The target was a pentapeptide repeat-containing protein from Actinomycetes.

Target sequence: MDFRTFQGRSLQRPSVDADDLQEDSTGFKGEFDLESVSMSDVSQPGVVGEGSLARSVVTRVNLGESRLGPLVLADVRTEDVDLSNAHLDFETIRRVEVIRSRAVGVRLRAGEVSDLSVEESRLDYASLHFERVRTLVVFRDCSLREATFTGDLSNVLFLDSDLTDAEFDARAARGLDLRTCRLDGVKGWRTLRGATVSADQAVSVATLLATEIGLTVD

Starting minibinder sequence: NAEEELDELWDAMFEFYFKSRKEIRKIKDEKLRKKRMEELRKLYKAFLNIYWALREAVQAAKAQ

All structures and binding outcomes here came from computed predictions, and none was measured.

## Design 1: positions 7, 21 and 48

The binder's mutations were Asp7 to Gly, Arg21 to Leu and Leu48 to Glu. Asp7 and Arg21 had formed salt bridges with target Arg134 and Asp33, respectively, while Leu48 had rested against target Glu112. The design ranked far worse than the start, which was kept. No reliable complex was predicted, perhaps because the bridges were removed and an acid was placed beside another acid.

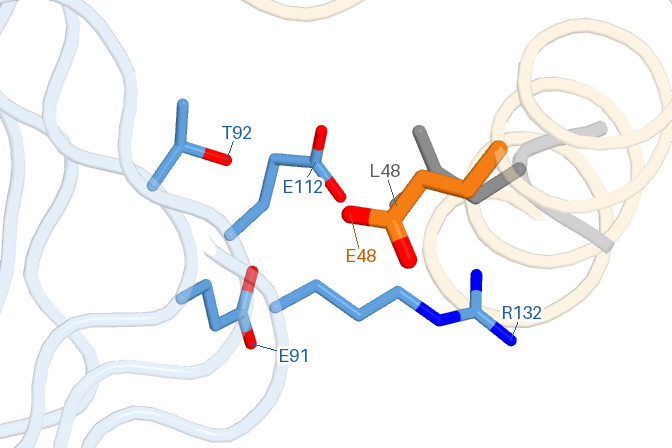
Leu48 to Glu is shown near target Glu112 and Arg132, with the old side chain gray, the new one orange and target residues blue. Only one of the repeated predictions is pictured each time, with dashes for its possible hydrogen bonds; the description keeps to bonds found in a majority of the models.

## Design 2: positions 22, 25 and 51

This design combined Lys22 to Arg, Arg25 to Pro and Tyr51 to Arg. Lys22 had grazed target Asp33 and Glu35, Arg25 had paired with target Glu31 and Asp33, and Tyr51 had leaned on target Arg134. It greatly underperformed the start in silico, and its placement was uncertain. Proline probably disturbed the first helix as well as removing a useful charge.

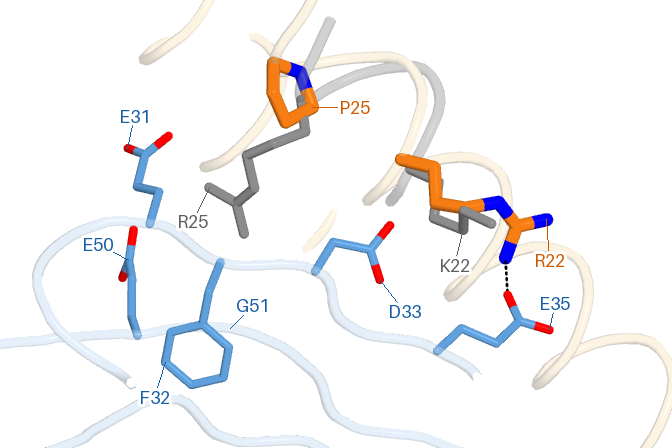
Arg25 to Pro and Lys22 to Arg appear with target Glu31, Asp33 and Glu35.

## Design 3: positions 21 and 52

Arg21 to Tyr replaced a partner of target Asp33 and Gly51, and Trp52 to Arg replaced a ring lying against target Glu112, Arg132 and Arg134. The result ranked far below the start. No dependable arrangement emerged; either the lost salt bridge or a positive charge among target arginines could have been responsible.

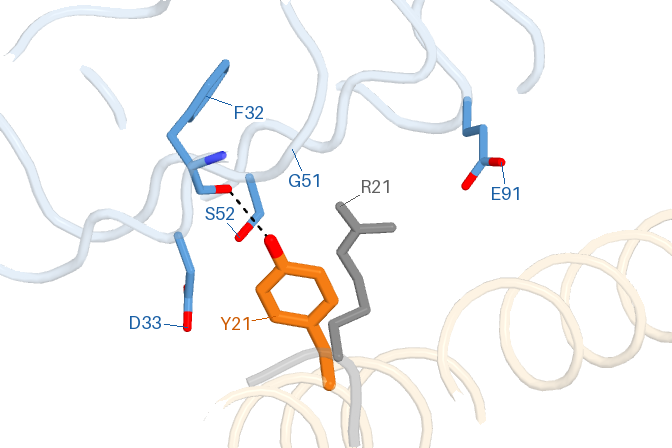
Arg21 to Tyr is shown with target Asp33, Gly51 and Ser52.

## Design 4: acids at 21 and 48

Arg21 to Glu and Leu48 to Asp changed the residues facing target Asp33 and Glu112, respectively. In silico, the pair underperformed the start by a wide margin. The binder could not be placed with confidence, plausibly because both new carboxylates would have faced negative charges.

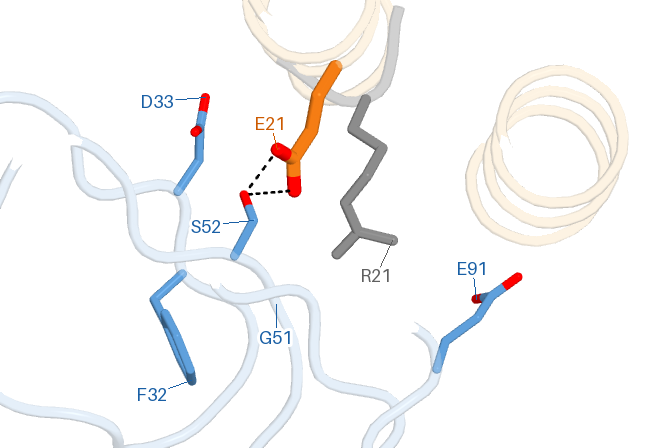
Arg21 to Glu appears with target Asp33, Gly51 and Glu91.

## Design 5: positions 18 and 55

The mutations were Phe18 to Met and Arg55 to Phe. Phe18 had touched target Glu35 and Ser52, and binder Arg55 had sat close to target Arg134. This variant outperformed the start in silico and became the best design so far, carrying both mutations forward.

Met18 contacted target Val72, while Phe55 had no consistent partner. Binder Phe14 also reached target Thr92, although binder Glu15 lost its salt bridge to the target's own Arg55. Relief of repulsion near target Arg134 was a likely benefit, but neither mutation was tested alone.

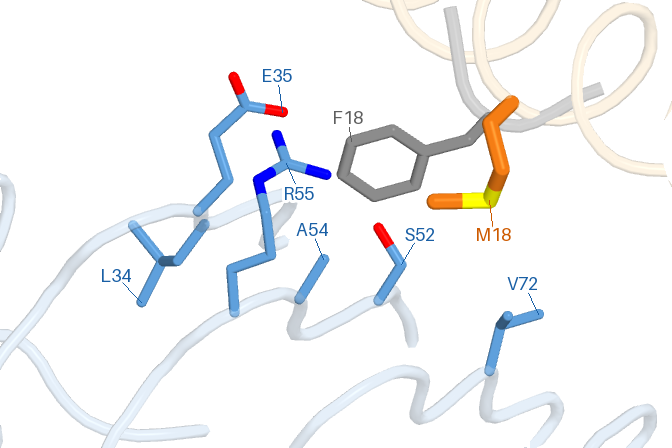
Phe18 to Met is shown with target Glu35, Ser52 and Val72.

## Design 6: positions 17, 21 and 25

Tyr17 to Lys, Arg21 to Asn and Arg25 to Glu altered successive turns of the first helix. Tyr17 had hydrogen-bonded to target Glu91; both arginines had paired with target Asp33, and Arg25 also with target Glu31 and Glu50. The design ranked far worse than the best design so far. Its position was unresolved, but replacing two positive charges with an amide and an acid probably suited this acidic patch poorly.

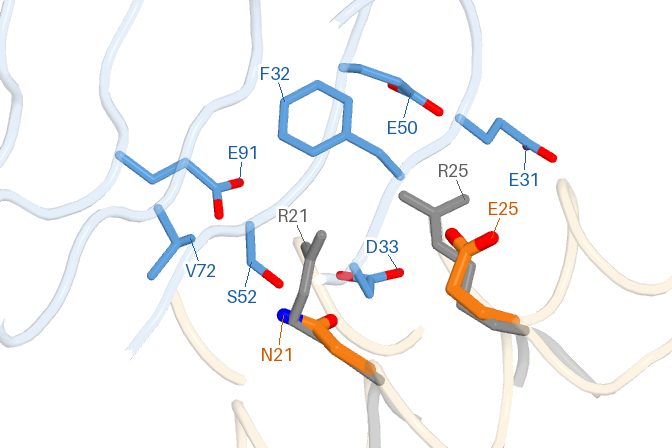
Arg25 to Glu and Arg21 to Asn are overlaid on the earlier pose near target Glu31, Asp33 and Glu50.

## Design 7: positions 25, 51 and 56

Arg25 to Lys came with Tyr51 to Arg and Glu56 to Trp. The old residues had met the target's acidic patch, Arg134 and Arg132, respectively. Against the best design so far, this one underperformed badly in silico, with no trustworthy pose. Lysine preserved the charge at 25, so the cause may have been its different geometry, repulsion at 51 or the lost salt bridge at 56.

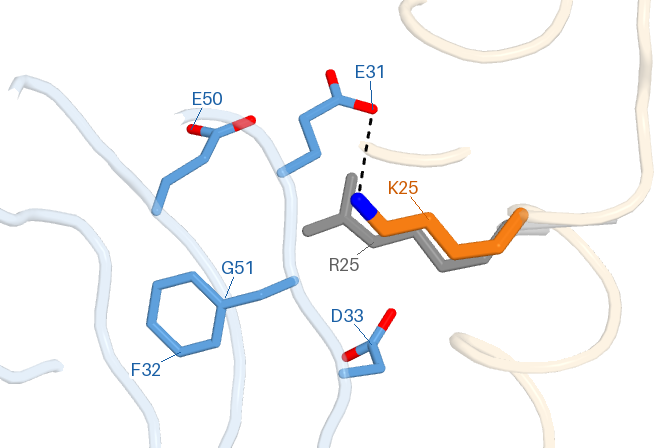
Arg25 to Lys appears with target Glu31, Asp33 and Glu50.

## Design 8: positions 17 and 56

Tyr17 to Phe removed the hydroxyl that had bonded to target Glu91, and Glu56 to Thr removed a salt bridge to target Arg132. The ranking was essentially unchanged, and design 5 was retained. Neither new residue kept a regular contact. The binder shifted, its Asp7 trading target Arg134 for Arg94 and Arg95, so the removed interactions seemed dispensable or compensated.

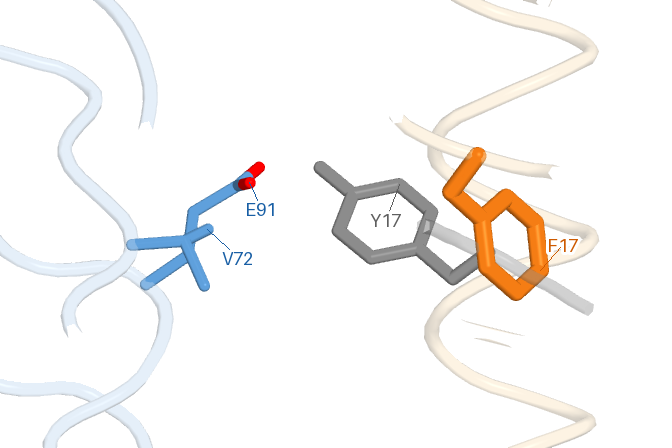
Tyr17 to Phe is shown with target Val72 and Glu91.

## Design 9: positions 18 and 52

Met18 to Arg changed a contact with target Val72, and Trp52 to Tyr shrank the ring against target Glu112, Arg132 and Arg134. The variant ranked about level with the best design so far and was not adopted. In a shifted pose, Arg18 formed a salt bridge with target Glu35 and Tyr52 still touched target Glu112 and Arg134. Gains and losses may have balanced.

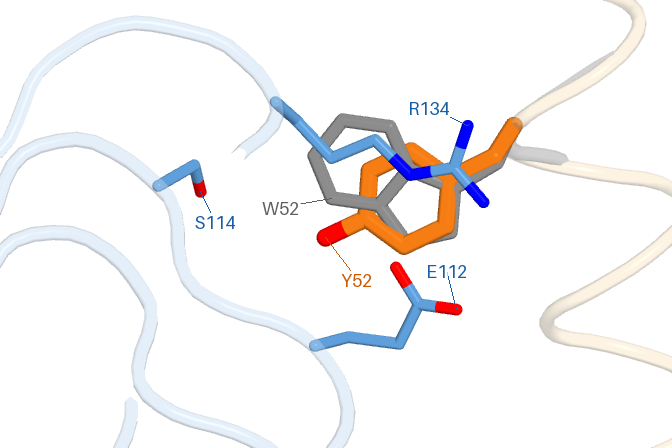
Trp52 to Tyr appears near target Glu112 and Arg134, with the old binder overlaid on the new pose.

## Design 10: positions 10, 33 and 41

The mutations were Trp10 to His, Arg33 to Ile and Arg41 to Ala. Trp10 had covered target Thr92, Arg94, Glu112 and Arg134, while binder Arg33 and Arg41 had paired with target Glu31 and Glu91, respectively. This combination ranked worse than the best design so far. His10 kept a hydrogen bond to target Glu112 and contact with Arg134, but Ile33 and Ala41 found no lasting partners. Lost salt bridges and reduced packing were both plausible costs.

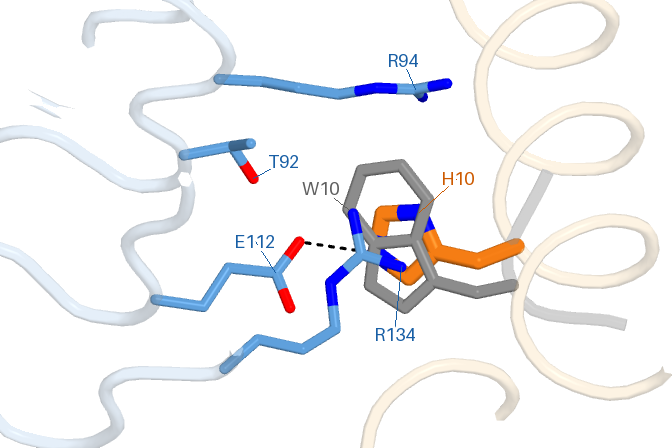
Trp10 to His is shown with target Thr92, Arg94, Glu112 and Arg134.

## Design 11: positions 21 and 48

Arg21 to Tyr and Leu48 to Arg replaced the partners of target Asp33 and Glu112. The design heavily underperformed the best design so far in silico and yielded no credible complex. Arg48 could in principle have paired with target Glu112, but any such benefit apparently failed to offset the loss of the original side chains.

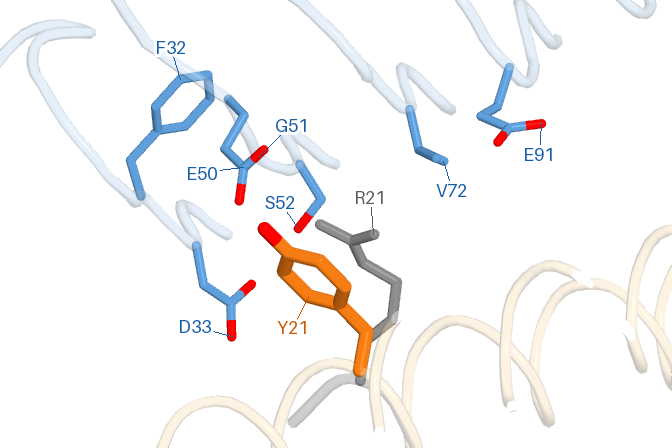
Arg21 to Tyr appears with target Asp33, Glu50 and Ser52.

## Design 12: positions 14, 21 and 33

Phe14 to Asn accompanied Arg21 to Lys and Arg33 to Ala. Phe14 had lain across target Val72, Ala74 and Thr92, and the arginines had bridged to target Asp33 and Glu31. The ranking was much worse than that of the best design so far, and the binding geometry was uncertain. A polar amide probably suited the largely nonpolar patch poorly, though either arginine mutation could have contributed.

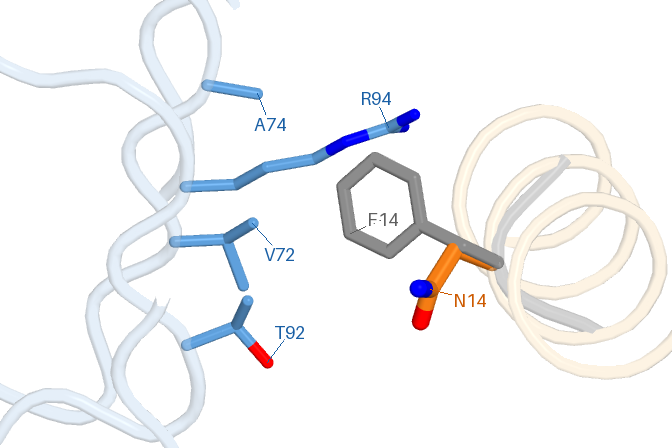
Phe14 to Asn is overlaid on the earlier pose near target Val72, Ala74 and Thr92.

## Design 13: positions 10 and 14

Trp10 to Leu and Phe14 to Leu replaced neighbouring rings that together had spanned the target from Val72 and Ala74 to Glu112 and Arg134. The pair outperformed design 5 in silico, and both leucines passed into the new best design so far.

Both touched target Arg94, and Leu14 also met target Thr92. Binder Asp7, Asp11 and Glu15 gained salt bridges to target Arg94, Arg95 and Arg55, respectively, while Tyr17 lost its hydrogen bond. Smaller hydrophobic side chains may have let the helix's acids approach these arginines.

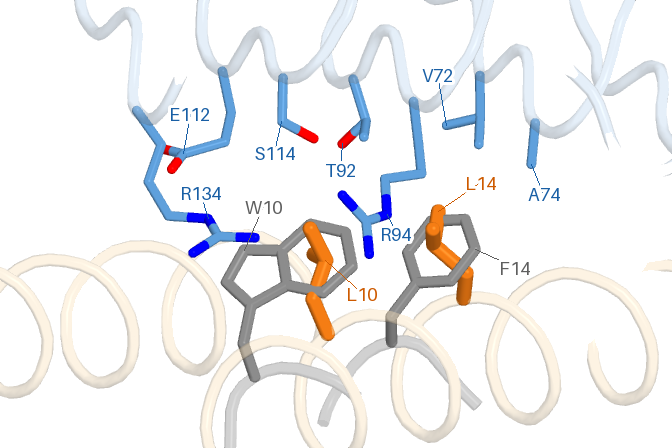
Trp10 to Leu and Phe14 to Leu are shown with target Val72, Thr92, Arg94 and Arg134.

## Design 14: positions 21 and 49

Arg21 to Asn removed a salt bridge to target Asp33, and Asn49 to Trp removed a hydrogen bond to target Arg132. This design ranked far worse than the best design so far. Asn21 hydrogen-bonded to target Ser52, Trp49 made no persistent contact, and binder Arg25 exchanged target Asp33 for Glu50. Depriving Asp33 of both arginines was a likely cost, though inseparable from the change at 49.

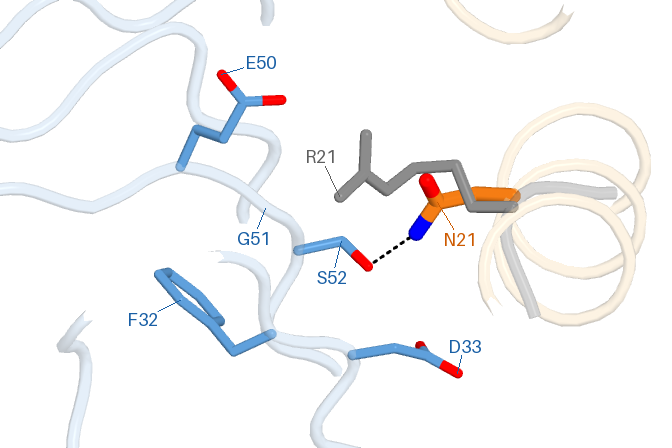
Arg21 to Asn appears with target Asp33, Glu50 and Ser52.

## Design 15: positions 7, 15 and 55

The mutations were Asp7 to Glu, Glu15 to Asp and Phe55 to Tyr. Asp7 had paired with target Arg94 and Arg134, Glu15 had paired with target Arg55, and Phe55 now rested on target Arg134. The result roughly tied with design 13, which was kept. Glu7 retained only the Arg94 bridge, Asp15 lost its partner, and Tyr55 preserved the ring contact. Binder Met18 regained target Val72, possibly offsetting the losses.

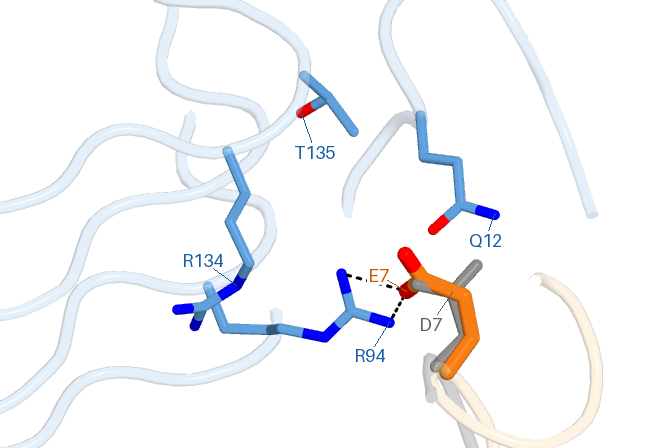
Asp7 to Glu is shown with target Arg94 and Arg134.

## Design 16: positions 22 and 41

Lys22 to Asp and Arg41 to Glu reversed charges that had paired with target Glu35 and Glu91, respectively. In silico, the variant markedly underperformed the best design so far. Asp22 lay near target Asp33 and Glu41 near target Glu91, suggesting that repulsion had replaced attraction on both helices.

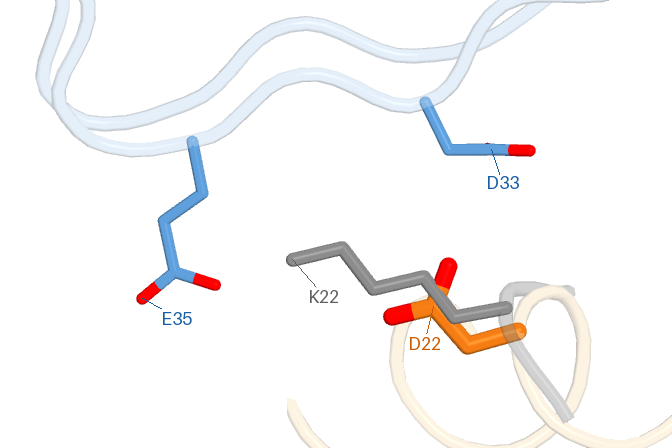
Lys22 to Asp appears with target Asp33 and Glu35.

## Design 17: positions 18, 45 and 51

Met18 to Phe was combined with Lys45 to Arg and Tyr51 to Asn. Met18 had touched target Ser52 and Ala54, Lys45 had touched target Glu91, and Tyr51 had both packed against and hydrogen-bonded to target Arg134. The design ranked better than the best design so far, and all three mutations were kept.

Phe18 spanned target Ser52, Ala54, Val72 and Ala74, Arg45 added a salt bridge to target Glu91, and Asn51 preserved the hydrogen bond. Phenylalanine had sat differently in the starting design, so the smaller Leu14 may have made room for it, although no single mutation could be credited.

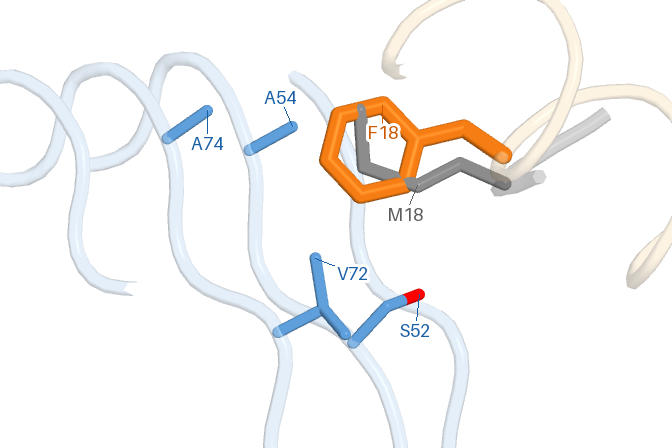
Met18 to Phe is shown with target Ser52, Ala54, Val72 and Ala74.

## What the predictions favored

Design 17 was the best overall, ranking far better than the start with a confidently predicted interface.

Its sequence: NAEEELDELLDAMLEFYFKSRKEIRKIKDEKLRKKRMEELRKLYRAFLNINWALFEAVQAAKAQ

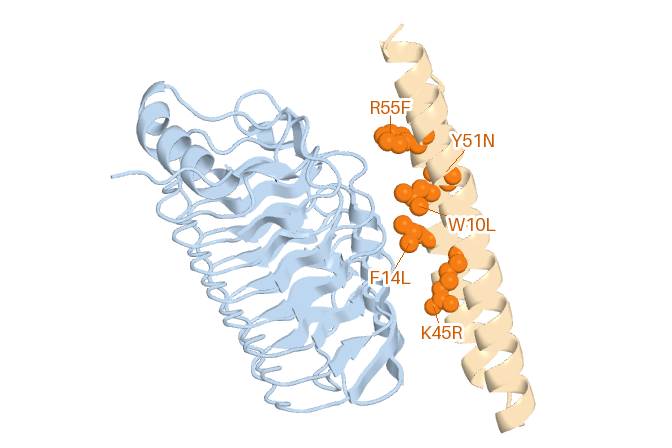
The whole complex is shown with the target pale blue, the binder pale orange and side chains that differ from the start as orange spheres.

The predictions favored positive binder residues opposite the target's acids: Arg21, Lys22 and Arg25 facing target Glu31, Asp33 and Glu35, and Arg41 and Arg45 facing target Glu50 and Glu91. Every design that replaced Arg21 or Arg25 ranked far worse, even with lysine, although each carried other mutations.

Along the first helix, they favored leucines at 10 and 14 against target Arg94, with phenylalanine at 18 over target Val72 and Ala74. Binder Asp11 and Glu15 supplied acids for nearby target arginines. On the second helix, neutral side chains suited target Arg132 and Arg134, with hydrogen bonds from binder Asn49 and Asn51 and aromatic packing from 52 and 55.

Judged from combined mutations, the binder changes to avoid were acids at 21, 22, 25 or 41, proline within the first helix, a polar residue at 14, a charge at 48, and arginine at 51, 52 or 55, beside the target's own arginines.